# Building a minibinder against a microsomal glutathione S-transferase 2-like protein

The target is a microsomal glutathione S-transferase 2-like protein from Comatulida, possibly only one domain of it: MEEHVLPFVLPATVALLSSYQLAQFAMKVGKARAKFKVKPPATEGDPGFIRAFRAHQNSLEFAPIFLTSHTVASIYFHPVAASVVSLVYIYGRHLYFEGYCHETDERLPGFRLSTKALKALIAMGITGVSLGALKYYAGIDLKKSAMDAISNYWS

The starting binder is a 64-residue minibinder: MSLGSFVVETQEAFDDNLNEEEKKILEKLAEVLDKAFDDDVDDDDFDEAFEEWLDAIGDAFSSA

F77 is the residue to watch on this target. It is a large aromatic side chain at the end of a helix, next to H78 in a loop, and four residues of the starting binder lean on it: V7, Q11, L26 and L29. Around it the target surface is mostly nonpolar, with A81, V84, A120, A123, M124, L131 and L134 all within the binder's reach. Two lysines, K116 and K135, add positive charge, and the binder meets them with D39 and with D15 and E22.

The binder has three helices. Helix 1 runs along F77, H78 and V84, helix 2 crosses the middle of the site, and helix 3 covers A123 through L134.

Nothing here was made or tested in a laboratory: the structures and the binding effects are all computed. Each mutant below starts from the working design, meaning the leading design at that point, and its swaps come first, so there is room to guess before reading on.

## 1. L33I

L33 sits on helix 2 of the binder, where it touches the target's A120. The swap to isoleucine keeps the side chain nonpolar and the same size, but moves the branch closer to the backbone.

This mutant is predicted to bind much more tightly than the starting binder, and it becomes the working design. I33 still meets A120 and now reaches M124 as well. The likely reason is a better fit of the branched side chain among these nonpolar neighbors.

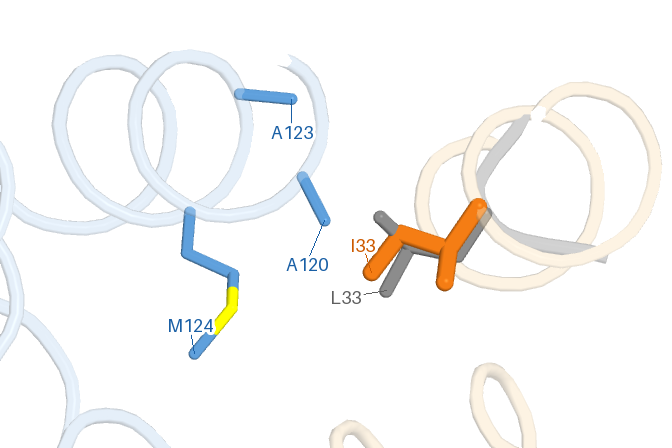
L33I, with the old side chain in gray, the new one in orange and the target's A120, A123 and M124 in blue. Dashes in these pictures mark polar contacts in a single prediction; the text goes by what most predictions agree on, which may be fewer bonds.

## 2. L26S and F61Y

L26, on helix 2, touches F77. F61, on helix 3, lies against S130, A133 and L134. One swap replaces a nonpolar side chain with a small polar one; the other adds a hydroxyl to an aromatic ring.

The pair is predicted to bind more weakly, so the working design stays. S26 has only a slight contact with L131. Y61 hydrogen-bonds to the backbone of S130 and keeps S130 and L134, but A133 is gone. Elsewhere Q11 gains H78 while V7 loses F77. Less nonpolar contact around F77 may be the cause, though the two swaps can't be separated.

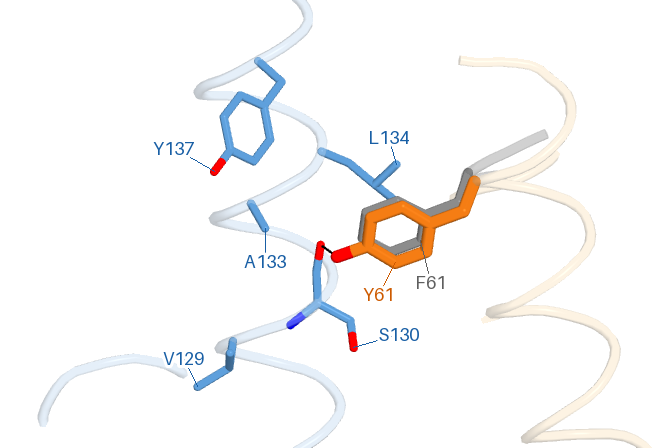
F61Y beside the target's V129, S130, A133, L134 and Y137.

## 3. Q11E

Q11 is on helix 1, against F77. Glutamate has nearly the same size and shape but carries a negative charge.

Predicted affinity is about level with the working design, which is kept. E11 lies against F77 just as Q11 did. The similar size of the two side chains probably explains the small effect.

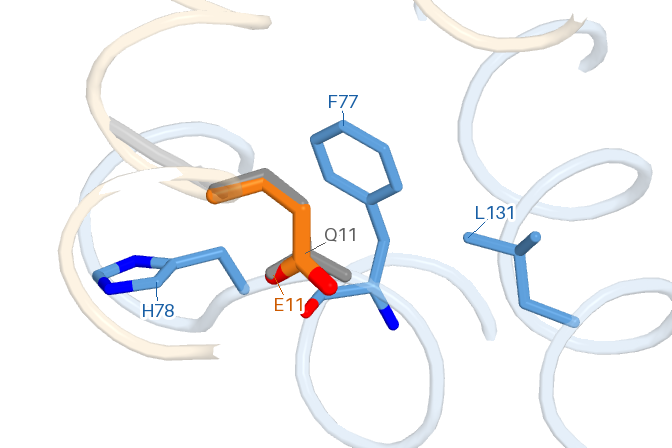
Q11E beside the target's F77, H78 and L131.

## 4. V7E and F37R

V7, on helix 1, touches F77 and M124. F37, near the end of helix 2, covers V88, K116 and A117. Both swaps put a charged side chain where a nonpolar one was.

This mutant is far inferior by the score, and the working design stays. The model can't place either new side chain dependably, so there are no new contacts to interpret. Charge in largely nonpolar surroundings is a plausible cause, but the blame can't be divided between the two.

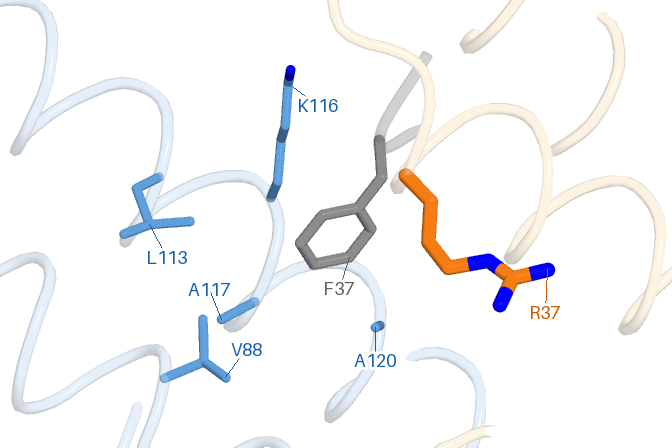
F37R beside the target's V88, L113, K116, A117 and A120.

## 5. A36W

A36 is on helix 2, with just a slight contact to K116. Tryptophan is the largest side chain available, and alanine is one of the smallest.

The swap is expected to reduce affinity, so it is not carried forward. W36 does gain contacts, with K119, A120 and A123, and L26 adds L131. Meanwhile V7 loses F77. Perhaps so large a ring disturbs the packing nearby; in any case, more contact at one position doesn't guarantee a better prediction.

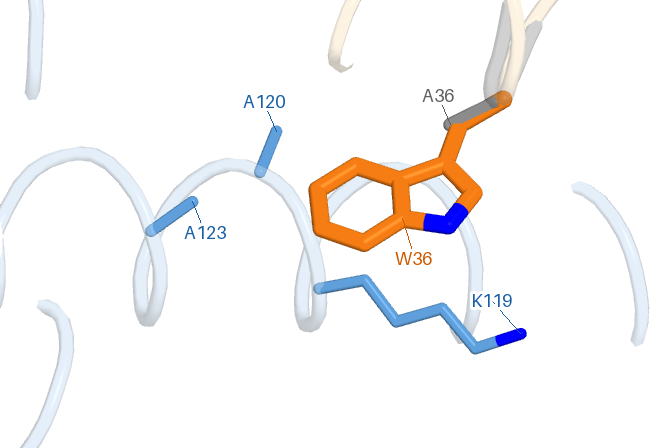
A36W beside the target's K119, A120 and A123.

## 6. F37M and A60D

F37 appears again, covering V88, K116 and A117, this time changed to a flexible nonpolar side chain. A60, on helix 3, touches L134, and aspartate brings a negative charge there.

Binding is predicted to be much weaker, and the working design is unchanged. Neither M37 nor D60 has a reliable position in the model. A charge facing L134 is a reasonable suspect, but this mutant alone can't separate it from the loss of the aromatic ring.

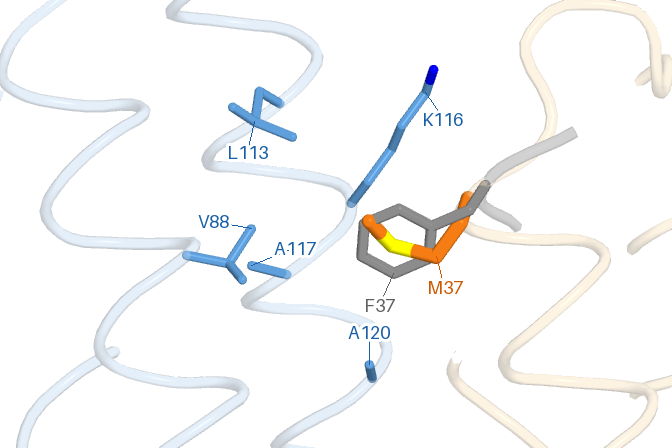
F37M beside the target's V88, L113, K116, A117 and A120.

## 7. Q11F and F37M

F37M returns with a different partner. Q11, against F77, becomes phenylalanine, while F37 again gives up its ring over V88, K116 and A117.

The score barely separates this mutant from the working design, which remains in place. F11 touches F77 and L131, and L26 also picks up L131. On the other side, M37 keeps only K116, and V7 loses F77. These gains and losses may offset each other. F37M is evidently tolerable in this pairing, which shifts suspicion for the previous mutant's drop toward A60D.

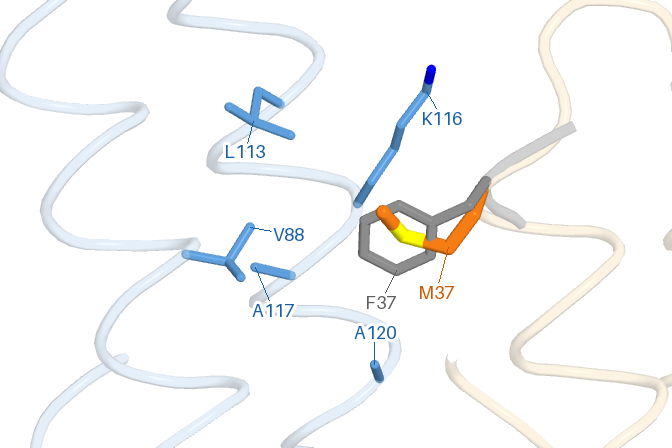
F37M, here made alongside Q11F, beside the target's V88, L113, K116, A117 and A120.

## 8. L29W, I57N and F61V

L29, in the middle of helix 2, touches F77, A123, M124 and T127. I57, on helix 3, grazes I126 and S130. F61 lies against S130, A133 and L134. The swaps bring a much larger side chain, a polar one and a smaller nonpolar one.

The trio is predicted to diminish binding severely, so the working design holds. None of the three new side chains is placed with any certainty. A bulky ring at the crowded position 29 might not fit, but the three swaps come as a package and no single one can be blamed.

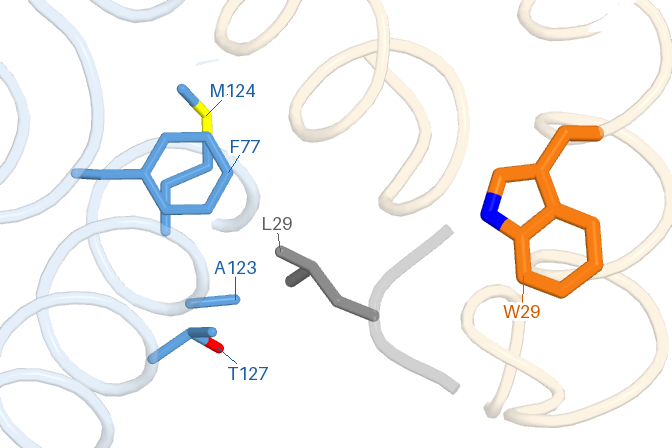
L29W, laid onto the earlier design's pose, beside the target's F77, A123, M124 and T127.

## 9. V7I, F14L and F37E

V7 touches F77 and M124, and isoleucine is only slightly larger. F14, at the end of helix 1, touches H78 and loses its ring to leucine. F37, over V88, K116 and A117, becomes a glutamate.

Predicted affinity is far lower, and nothing carries forward. The model is unsure of all three side chains. F37E is the most drastic change in chemistry, and an acid near K116 evidently isn't enough to rescue the group. A charge beside V88 and A117 may be the problem, though the other two swaps aren't cleared.

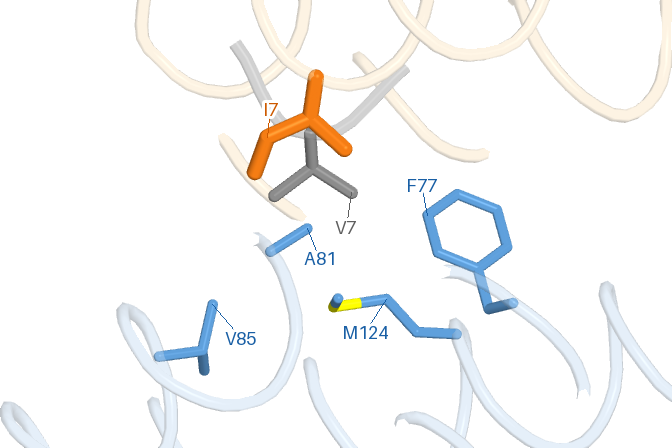
V7I beside the target's F77, A81, V85 and M124.

## 10. L3F and E22D

L3, near the start of helix 1, makes slight contact with V85. E22, at the start of helix 2, rests on L131 and, in the starting binder, forms a salt bridge with K135. Phenylalanine is larger than leucine; aspartate keeps the charge of glutamate on a shorter side chain.

The mutant is inferior by the score, so the working design stands. F3 makes firmer contact with V84 and V85, and D22 still reaches L131. These contacts don't explain the drop. The shorter acid may be less well suited to K135, but that is only a guess.

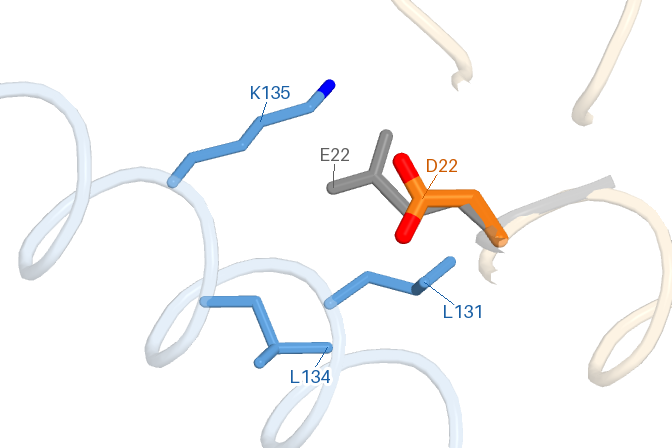
E22D beside the target's L131, L134 and K135.

## 11. F6W and Q11K

F6, on helix 1, touches V84, and tryptophan offers a larger aromatic surface. Q11, against F77, becomes a lysine, longer and positively charged.

This pair is predicted to bind more tightly, and both swaps enter the working design. W6 covers A81 as well as V84. K11 stays against F77 and its side chain hydrogen-bonds to the F77 backbone. The wider ring and the new hydrogen bond are both plausible contributors, and nothing here tells them apart.

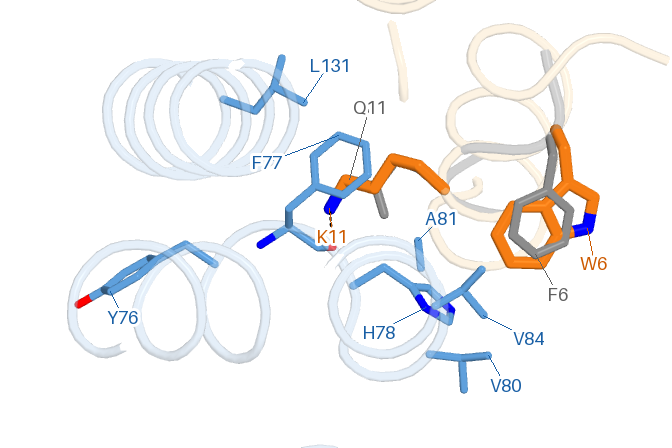
F6W and Q11K beside the target's Y76, F77, H78, V80, A81, V84 and L131.

## 12. T10L, F14Q and A64L

T10 and F14, both on helix 1, touch H78. A64, the last residue of the binder, has a slight contact with L134. Two positions become larger and nonpolar, while F14 trades its ring for a polar amide.

The trio is predicted to boost binding, and all three swaps are carried forward. L10 touches H78 and A81. Q14 keeps H78 and hydrogen-bonds through its side chain to the F77 backbone. L64 covers L134 and A138. V7 also gains A81 and K11 adds the Y76 backbone, while F37 loses V88. Added nonpolar contact probably helps, but the shares are unknown.

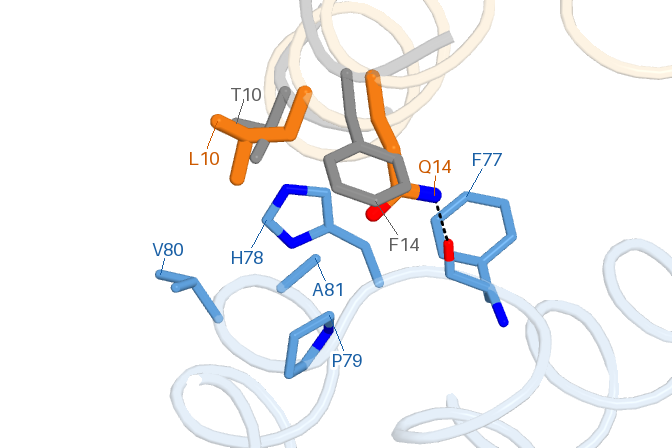
T10L and F14Q beside the target's F77, H78, P79, V80 and A81.

## 13. I57V, F61S and L64I

I57 slightly touches I126 and S130. F61 covers S130, A133 and L134. The new L64 touches L134 and A138. Two of the swaps are mild, and the third replaces an aromatic ring with a small polar side chain.

Binding is expected to suffer badly, and the working design stays. V57 keeps a faint contact with S130, S61 has little more than a brush with L134, and I64 retains only L134. F37 regains V88, to no evident benefit. Losing the ring at 61 looks like the likeliest cause, without being isolated.

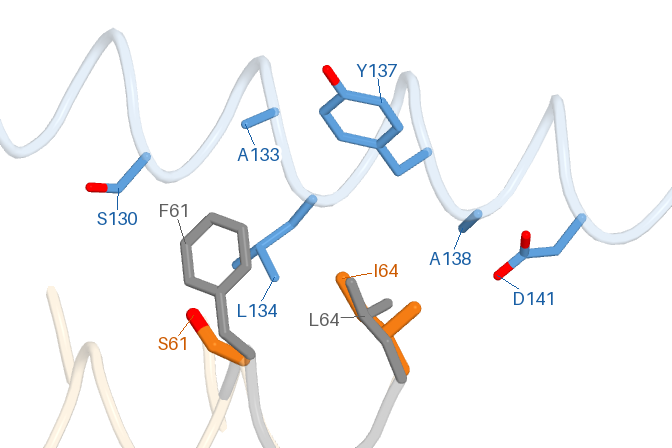
F61S and L64I beside the target's S130, A133, L134, Y137, A138 and D141.

## 14. L18I and L64I

L64I returns, now with L18I. L18 lies in the loop between helices 1 and 2, with a slight contact to K135; L64 touches L134 and A138.

Predicted affinity hardly moves, and the working design is kept. I18 has no steady contact with the target, and I64 keeps L134 but not A138. Since L64I is tolerated here, the previous mutant's large drop more likely comes from I57V, F61S or both.

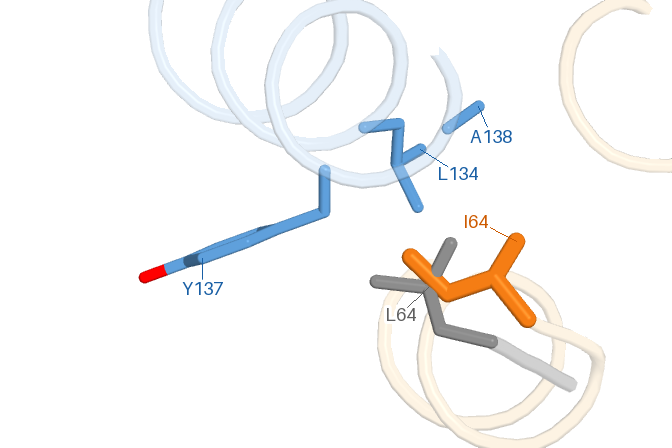
L64I beside the target's L134, Y137 and A138.

## 15. Q14E

Q14 touches H78, and its side chain hydrogen-bonds to the F77 backbone. Glutamate is similar in size but negatively charged.

The score is about the same, so the swap is not adopted. E14 still touches H78, but the hydrogen bond disappears. That bond therefore seems to matter little to the prediction, perhaps because the H78 contact survives.

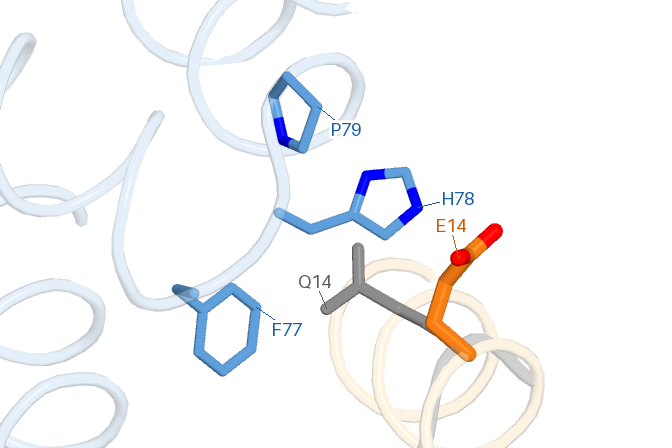
Q14E beside the target's F77, H78 and P79.

## 16. L18V

L18, with its slight contact to K135, becomes the smaller valine.

There is no real change in predicted affinity, and the working design remains. V18 has no steady contact with the target. So little was at stake here that a small loss probably goes unnoticed.

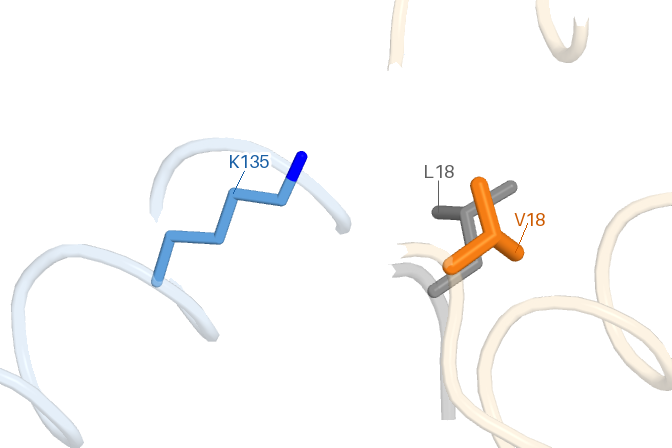
L18V beside the target's K135.

## 17. L10A and L29I

L10 touches H78 and A81. L29 touches F77, A123, M124 and T127. The first swap cuts the side chain short; the second only moves its branch.

The pair is predicted to bind more weakly, and the working design stays. A10 keeps H78 but loses A81, while I29 keeps A123, M124 and T127 but loses F77. Reduced nonpolar contact fits the result, with the blame shared or undecided.

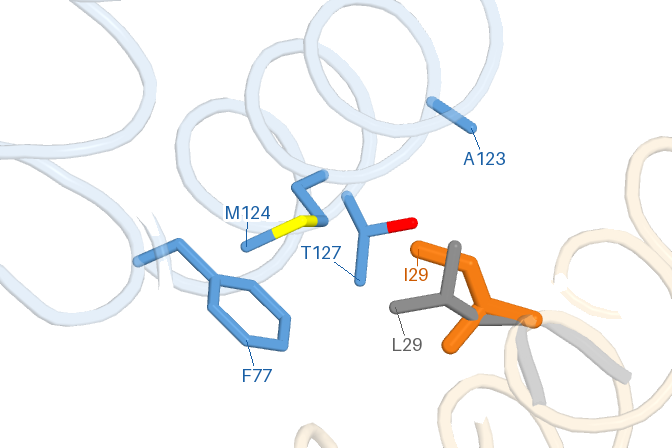
L29I beside the target's F77, A123, M124 and T127.

## 18. L64M

L64, against L134 and A138, becomes methionine, which is also nonpolar but more flexible.

Predicted affinity is nearly identical, so L64 stays. M64 keeps L134 and exchanges A138 for Y137. One nonpolar contact replacing another probably accounts for the even result.

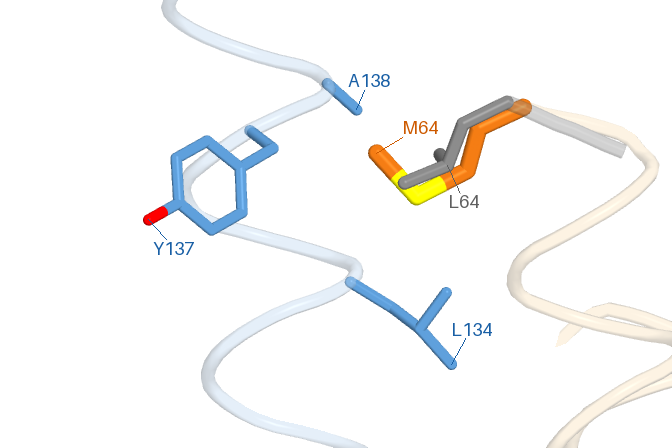
L64M beside the target's L134, Y137 and A138.

## The final design

The best design overall is the one that emerged from mutant 12. It carries F6W, T10L, Q11K, F14Q, L33I and A64L, and it is predicted to bind far more tightly than the starting binder: MSLGSWVVELKEAQDDNLNEEEKKILEKLAEVIDKAFDDDVDDDDFDEAFEEWLDAIGDAFSSL

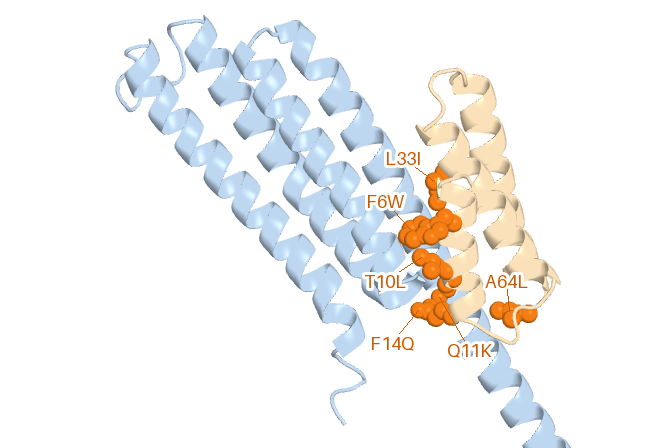
The whole final complex, with the target in pale blue, the binder in pale orange and the side chains that differ from the start as orange spheres.

## What this target wants from a binder

The predictions favor a nonpolar core along helices 1 and 2. Position 33 gives the clearest lesson: isoleucine against A120 and M124 is much better than leucine. Positions 7, 10, 26 and 29 also belong to this core, and nonpolar side chains suit them, though the weaker variants there always came with other swaps. Position 6 appears to favor a broad aromatic ring over A81 and V84.

Position 11 is forgiving. Glutamate alone changes little, and lysine appears in a winning pair. At position 14, glutamine and glutamate score alike. Contact with F77 and H78 is the common thread.

On helix 3, keep the phenylalanine at 61, since every mutant that replaced it fared worse, always in company. Keep 60 small and uncharged. Position 64 accepts leucine, isoleucine or methionine, and position 18 matters little.

At 37, a nonpolar side chain is the safer choice: methionine was tolerated once, while both mutants with a charge there collapsed. Acids still have a place opposite the lysines, with D39 facing K116 and E22 facing K135, although neither salt bridge was tested on its own. What to avoid is charge in the nonpolar core, and extra bulk such as a tryptophan at 36, even when it appears to add contacts.